# Designing a minibinder for a Burkholderia DUF6566 protein

A phenylalanine in a target loop lay at the centre of this binding site, where the first two helices of an 83-residue minibinder closed around it. The target was a DUF6566 domain-containing protein from Burkholderia, possibly a single domain of it. All structures and outcomes here were computed, and none was measured.

Target sequence: MHKRIECHRDVFDGYEIIVESVQPAPGSTWMANVRVRKDGIESPRRYDFATEYETSDEATRAGIEIGRALVQSLRNAQRGID

Starting binder: SHYKVRAGEVIDFLKGAKKEPSKAKTLFIVYALENVAEELKRLGNPDLALVLKAIDILEKNADRLKPEIAKEVVDILEEVVGN

Modelled complex:
Amino acid sequence: MHKRIECHRDVFDGYEIIVESVQPAPGSTWMANVRVRKDGIESPRRYDFATEYETSDEATRAGIEIGRALVQSLRNAQRGID
Amino acid sequence: SHYKVRAGEVIDFLKGAKKEPSKAKTLFIVYALENVAEELKRLGNPDLALVLKAIDILEKNADRLKPEIAKEVVDILEEVVGN
């Protein structure tokens, strides 16, 4: 299977958000996975299994939203806020 | 560990799905498990064999992931998480 992967980077609140928009097979829908990085430390990849998108841009936008939520979660853990 | 979290997410999705995953989603799960396998290989972890078996089953059944086949994959991955 010839998958396509398009990588996008965003910066949010001092973190780099790294989104992969993945088309698992030719002509298929797109799905996102996300990781965040700060000070050379990367989070584990978070896979969005719930939603399939018609375009890479849609998957990328969804991945950025997931990444920003992940950054907020990491910031809250650092400050002891849940 | 990171690979157990990712395997657990696949388990949760397959157990919670109301309908059979599309071919695209099945192959996306394969992509996620390939990343787990790469991590296990770097660690020298014998659970690599279990993850490769799950990948093989999913690839062979990507056109139609029947519930009993999805359960077989879940059972394999639950062993990985439990080790």

That phenylalanine, target F49, adjoined a hydrophobic patch formed by V22, M31 and Y47, with charged K3, E20, R45, R46 and E52 nearby. Binder helix 1 ran along the target stretch from P44 to F49, while helix 2 covered the patch. Each trial was compared with the parent sequence, meaning the best design up to that point.

Trial 1. The mutations E9→F, F28→Y and Y31→E together scored far below the starting binder. Position 9 lost its salt bridge to target R46, while binder Y28 added hydrogen bonds to the backbone of target A32 and N33. Position 31 traded hydrophobic contacts and a hydrogen bond to target E20 for a salt bridge to K3. The new polar contacts apparently did not compensate, though no single mutation could be blamed.

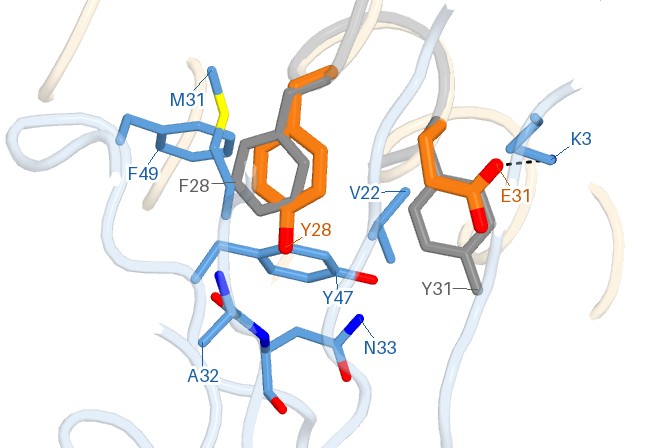
F28→Y and Y31→E near target K3, V22, Y47 and F49, with old side chains in gray, new ones in orange and target residues in blue. Here and below, any dashes link polar atoms that lie close in one sampled model; the discussion ignores those that don't recur across predictions.

Trial 2. A24→Y was a predicted loss. The alanine had only grazed target P24, S28, T29, M31 and E52. Tyrosine rested against S28, but the neighbouring binder K25 lost its hydrogen bond to the backbone of target A50, suggesting that the ring crowded this edge.

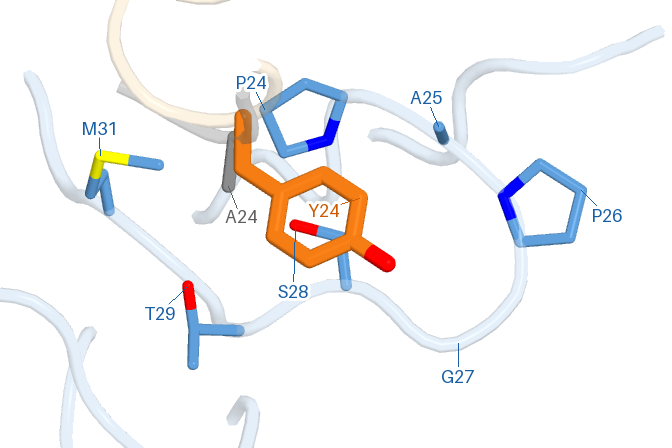
A24→Y beside target P24, S28, T29 and M31.

Trial 3. Combining A24→Y, K25→Y and A32→L was strongly disfavored by the calculation. In the parent sequence, binder K25 had bonded to target E52 and the backbone of F49 and A50, while binder A32 sat against Y47 and F49. The variant could not be placed reliably, so overcrowding by the larger side chains was only a plausible guess.

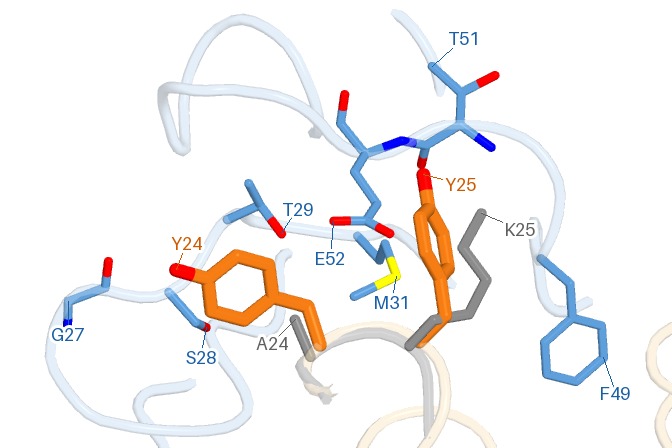
K25→Y and A24→Y, laid onto the earlier design's pose, near target S28, M31, F49 and E52.

Trial 4. With A24→Q, F28→Y and A32→G, the modelled interaction got much weaker. Binder F28 and A32 had both touched target Y47 and F49. Adding a hydroxyl to that hydrophobic patch could be costly, as could putting glycine in a helix, but no dependable binding geometry emerged to check either idea.

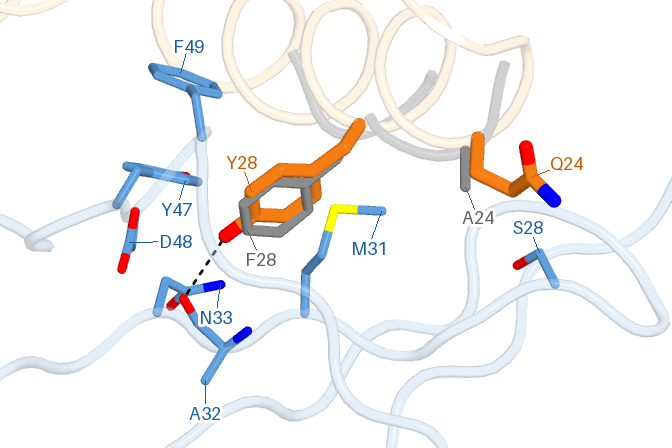
F28→Y and A24→Q with target S28, M31, Y47 and F49.

Trial 5. F28→V alone produced a large predicted loss. The phenylalanine had spanned target V22, M31, A32, Y47 and F49, and without it the binder's placement became uncertain. Valine is hydrophobic too, but was probably too short to fill this space.

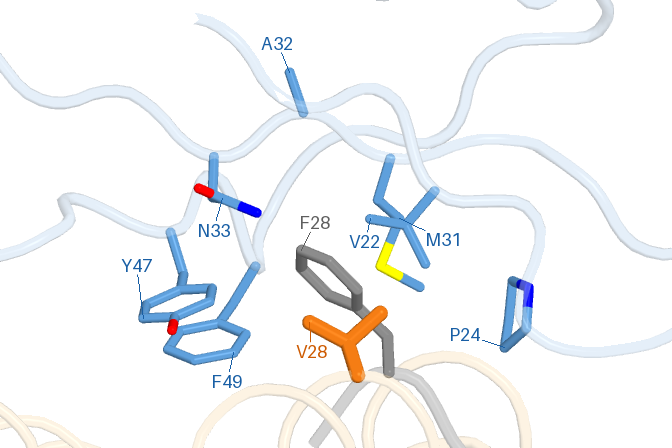
F28→V among target V22, M31, A32, Y47 and F49.

Trial 6. R6→Y, G16→N and R42→G scored above the parent sequence, and all were carried forward. Binder R6 had leaned on target Y47. Tyrosine kept that contact, reached P44 and R45, and hydrogen-bonded to the R45 backbone. Binder positions 16 and 42 had no lasting contact with the target, making position 6 the likeliest contributor, although it was not isolated.

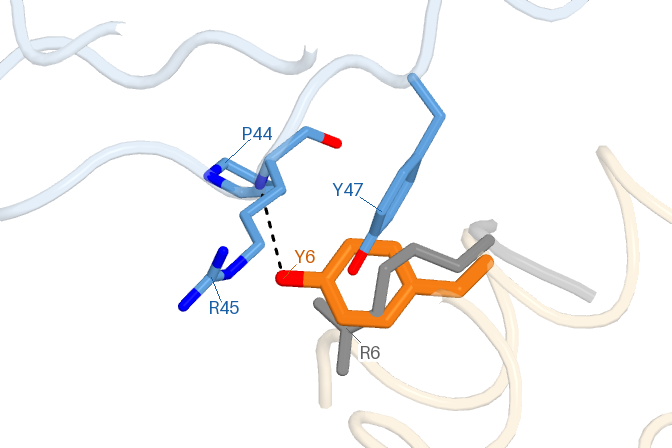
R6→Y beside target P44, R45 and Y47.

Trial 7. E59→K left the prediction essentially unchanged and was not kept. Position 59 sat on helix 3, where neither side chain engaged the target, which probably explained why reversing its charge mattered so little.

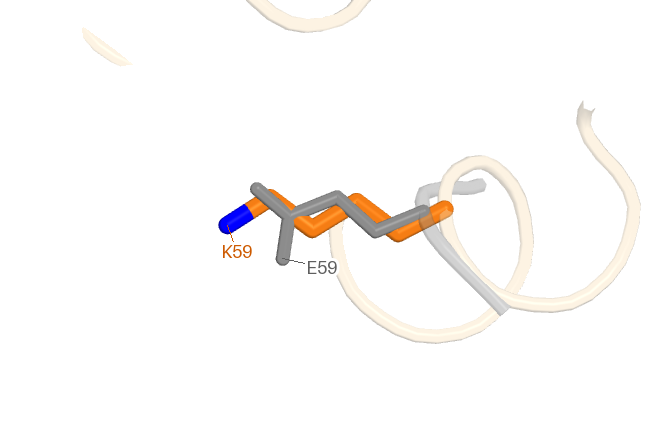
E59→K, with no target residue close enough to be drawn.

Trial 8. A24→G was expected to hurt binding. Like alanine, glycine merely brushed target P24, S28 and M31, and binder L27 even gained a contact with P24. The contacts did not explain the loss, but glycine's flexibility may have destabilized helix 2.

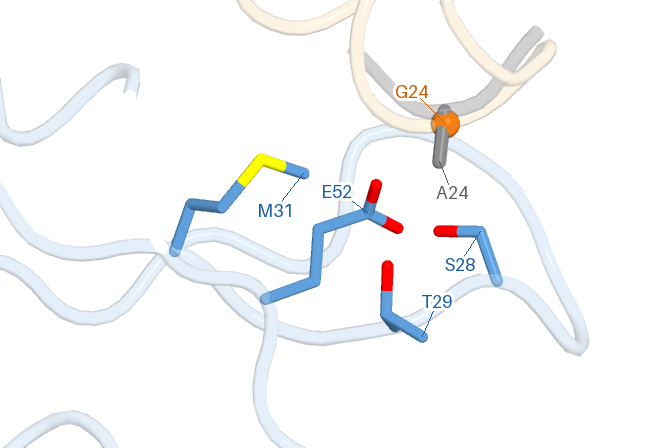
A24→G near target S28, T29, M31 and E52.

Trial 9. A32→V scored about level with the parent sequence, which stayed in place. Valine touched target Y47 and F49 as alanine had. Elsewhere, binder Y31 gained a hydrogen bond to target N33, while binder K25 lost its packing against F49 and its salt bridge to E52. These shifts may have cancelled out.

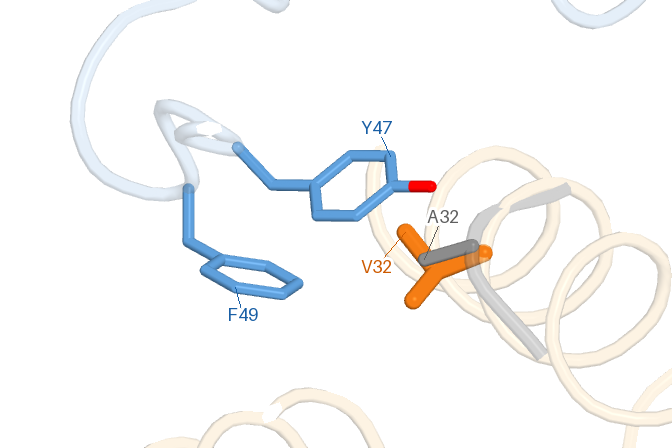
A32→V against target Y47 and F49.

Trial 10. The calculation disfavored Y31→M. Methionine preserved the contacts with target K3, I5 and V22, but lost the contact with Y47 and the hydrogen bond to E20. A salt bridge between binder E34 and target K3 also disappeared. Tyrosine seemed to suit this partly polar surface by offering both a ring and a hydroxyl.

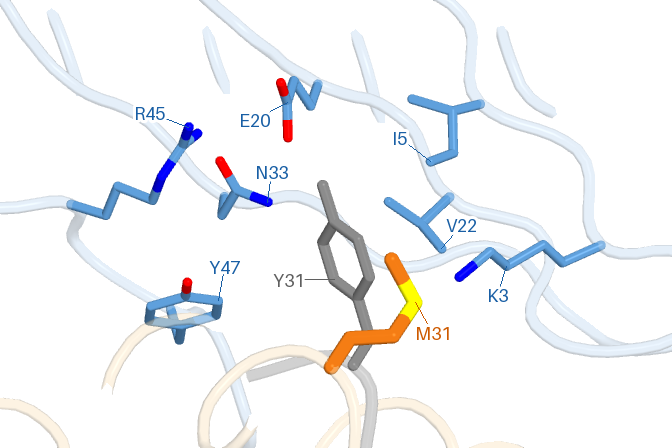
Y31→M among target K3, I5, E20, V22 and Y47.

Trial 11. E9→Q brought a large predicted gain and entered the parent sequence. The glutamate, salt-bridged to target R46 in the starting binder, by now only skimmed R46, Y47 and F49. Glutamine hydrogen-bonded to the backbone of target R45 and Y47. Its amide can both donate and accept hydrogen bonds, which probably matched this exposed backbone better than a carboxylate that only accepts them.

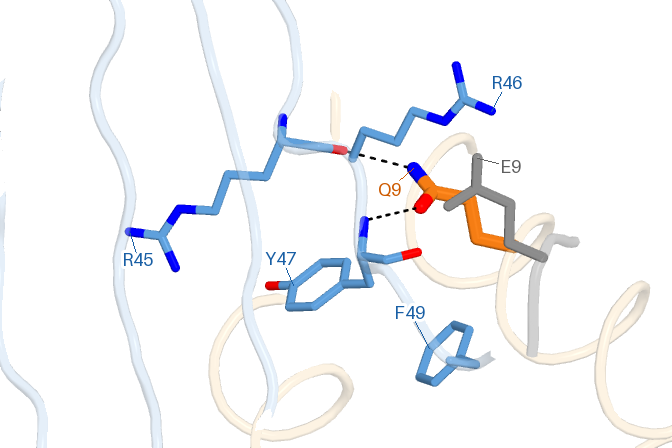
E9→Q alongside target R45, R46, Y47 and F49.

Trial 12. The modelled interaction got weaker with K25→F. Phenylalanine lay against target M31, F49, A50, T51 and E52, but could not reproduce lysine's hydrogen bond to the F49 backbone or its salt bridge to E52. Binder V10 also lost touch with F49. Broader packing appeared to be a poor exchange for polar bonding here.

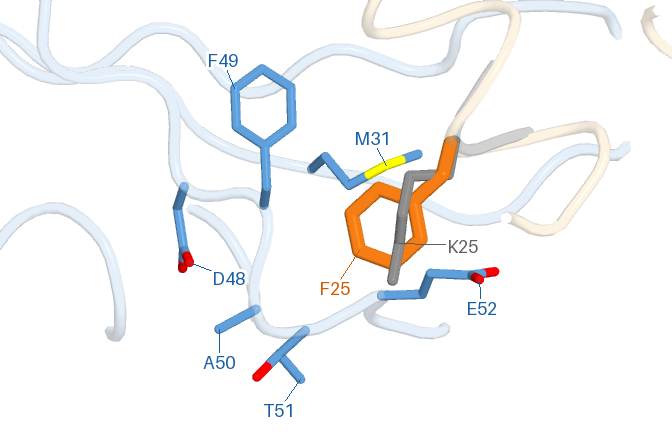
K25→F near target M31, F49, A50, T51 and E52.

Trial 13. H2→W made no appreciable difference to the prediction and was set aside. Histidine and tryptophan both rested on target P44, so the larger ring found no new partner at the start of helix 1.

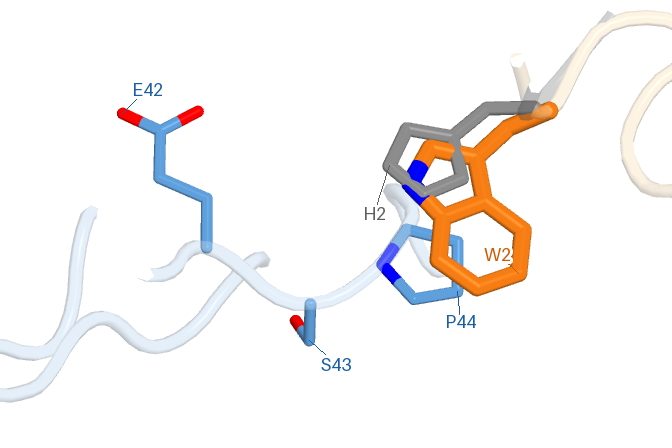
H2→W beside target E42, S43 and P44.

Trial 14. Q9→Y scored below the parent sequence. The hydrogen bonds to the backbone of target R45 and Y47 vanished, leaving tyrosine in glancing contact with R45 and F49. Binder K25 also gave up bonds to target F49 and E52 while gaining one to A50. This supported the idea that position 9 benefited from an amide more than from bulk.

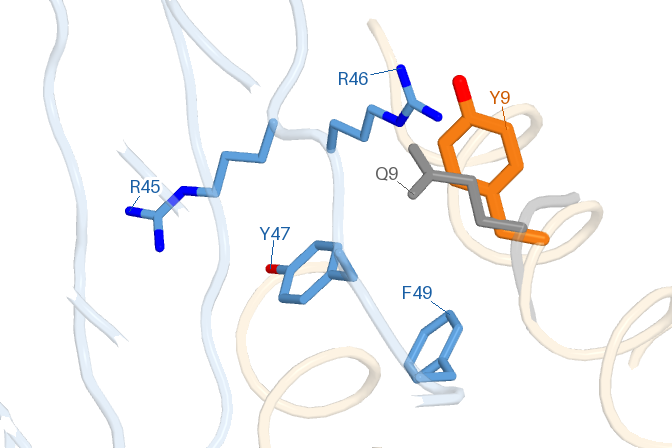
Q9→Y alongside target R45, R46, Y47 and F49.

Trial 15. Y6→E was favored by the calculation and carried forward. Glutamate gave up tyrosine's contact with target P44, but still touched R45 and Y47 and hydrogen-bonded to the R45 backbone. Binder H2 gained a hydrogen bond to the backbone of target E42 and a contact with S43, while binder N35 reached R45. Negative charge may also have suited the nearby target arginines, although no new salt bridge appeared.

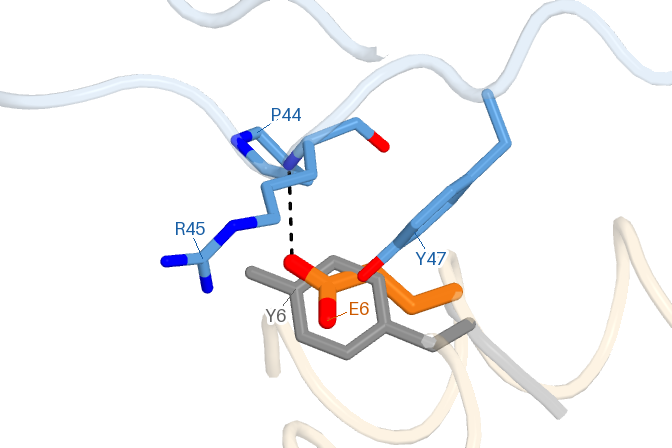
Y6→E beside target P44, R45 and Y47.

Trial 16. Together, V5→A, K25→T and F28→M were roughly neutral in the calculation and were not adopted. Alanine still touched target P44. Threonine lost lysine's contacts with target F49 but met M31 and hydrogen-bonded to E52. Methionine covered target V22, M31, Y47 and F49, suggesting that a long hydrophobic side chain could stand in for phenylalanine, at least in this combination.

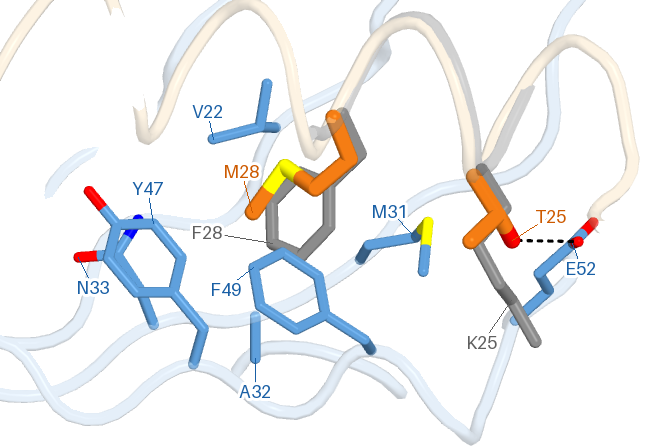
F28→M and K25→T with target V22, M31, Y47, F49 and E52.

Trial 17. S22→E was expected neither to help nor to hurt, so serine stayed. From a binder loop, S22 had hydrogen-bonded to target E52, whereas glutamate made no persistent contact. That bond seemed to contribute little.

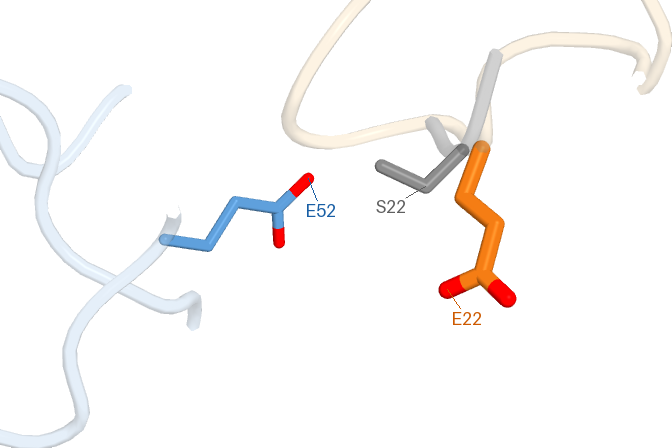
S22→E near target E52.

Trial 18. F13→R scored about the same as the parent sequence and was not retained. Arginine lay against target F49 as phenylalanine had, although binder K25 lost its contact with target M31 and its salt bridge to E52. Position 13 apparently did not need an aromatic ring.

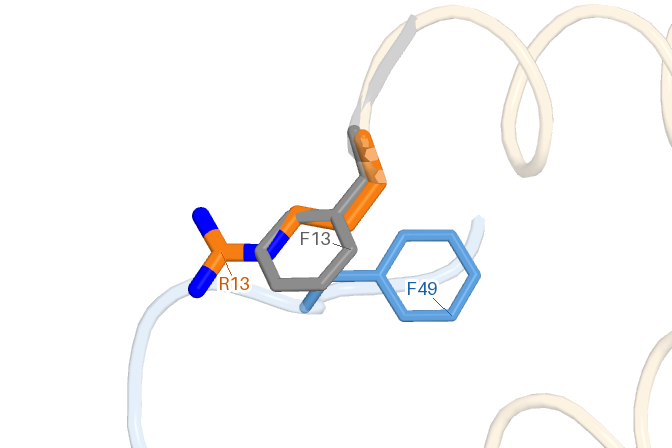
F13→R against target F49.

The best design overall came from trial 15. It differed from the starting binder by R6→E, E9→Q, G16→N and R42→G, scored far above it, and had a confidently predicted interface.

Final binder: SHYKVEAGQVIDFLKNAKKEPSKAKTLFIVYALENVAEELKGLGNPDLALVLKAIDILEKNADRLKPEIAKEVVDILEEVVGN

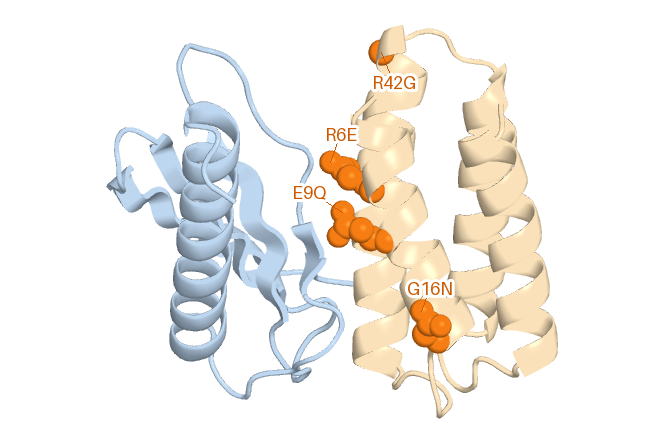
The whole final complex, with the target in pale blue, the binder in pale orange and side chains that differ from the start as orange spheres.

Against this target, the predictions favored a hydrophobic centre on binder helix 2. Position 28 needed enough reach to cover target V22, M31, Y47 and F49, which phenylalanine supplied, as did methionine in one combination. Tyrosine was preferred at binder position 31, where it joined hydrophobic packing to a hydrogen bond with target E20. Alanine suited binder position 24, and alanine or valine suited position 32. Position 25 appeared to favor a polar side chain able to bond with target E52 or the nearby backbone, though the salt bridge itself seemed dispensable.

On helix 1, the predictions favored hydrogen bonds to the target backbone, above all from glutamine at position 9 to R45 and Y47, supported by glutamate at position 6. Binder positions 2, 13, 22 and 59 tolerated the mutations tried. The choices to avoid, according to the calculation, were a short side chain at 28, loss of the tyrosine at 31, glycine at 24, and aromatic rings at 9, 24 or 25.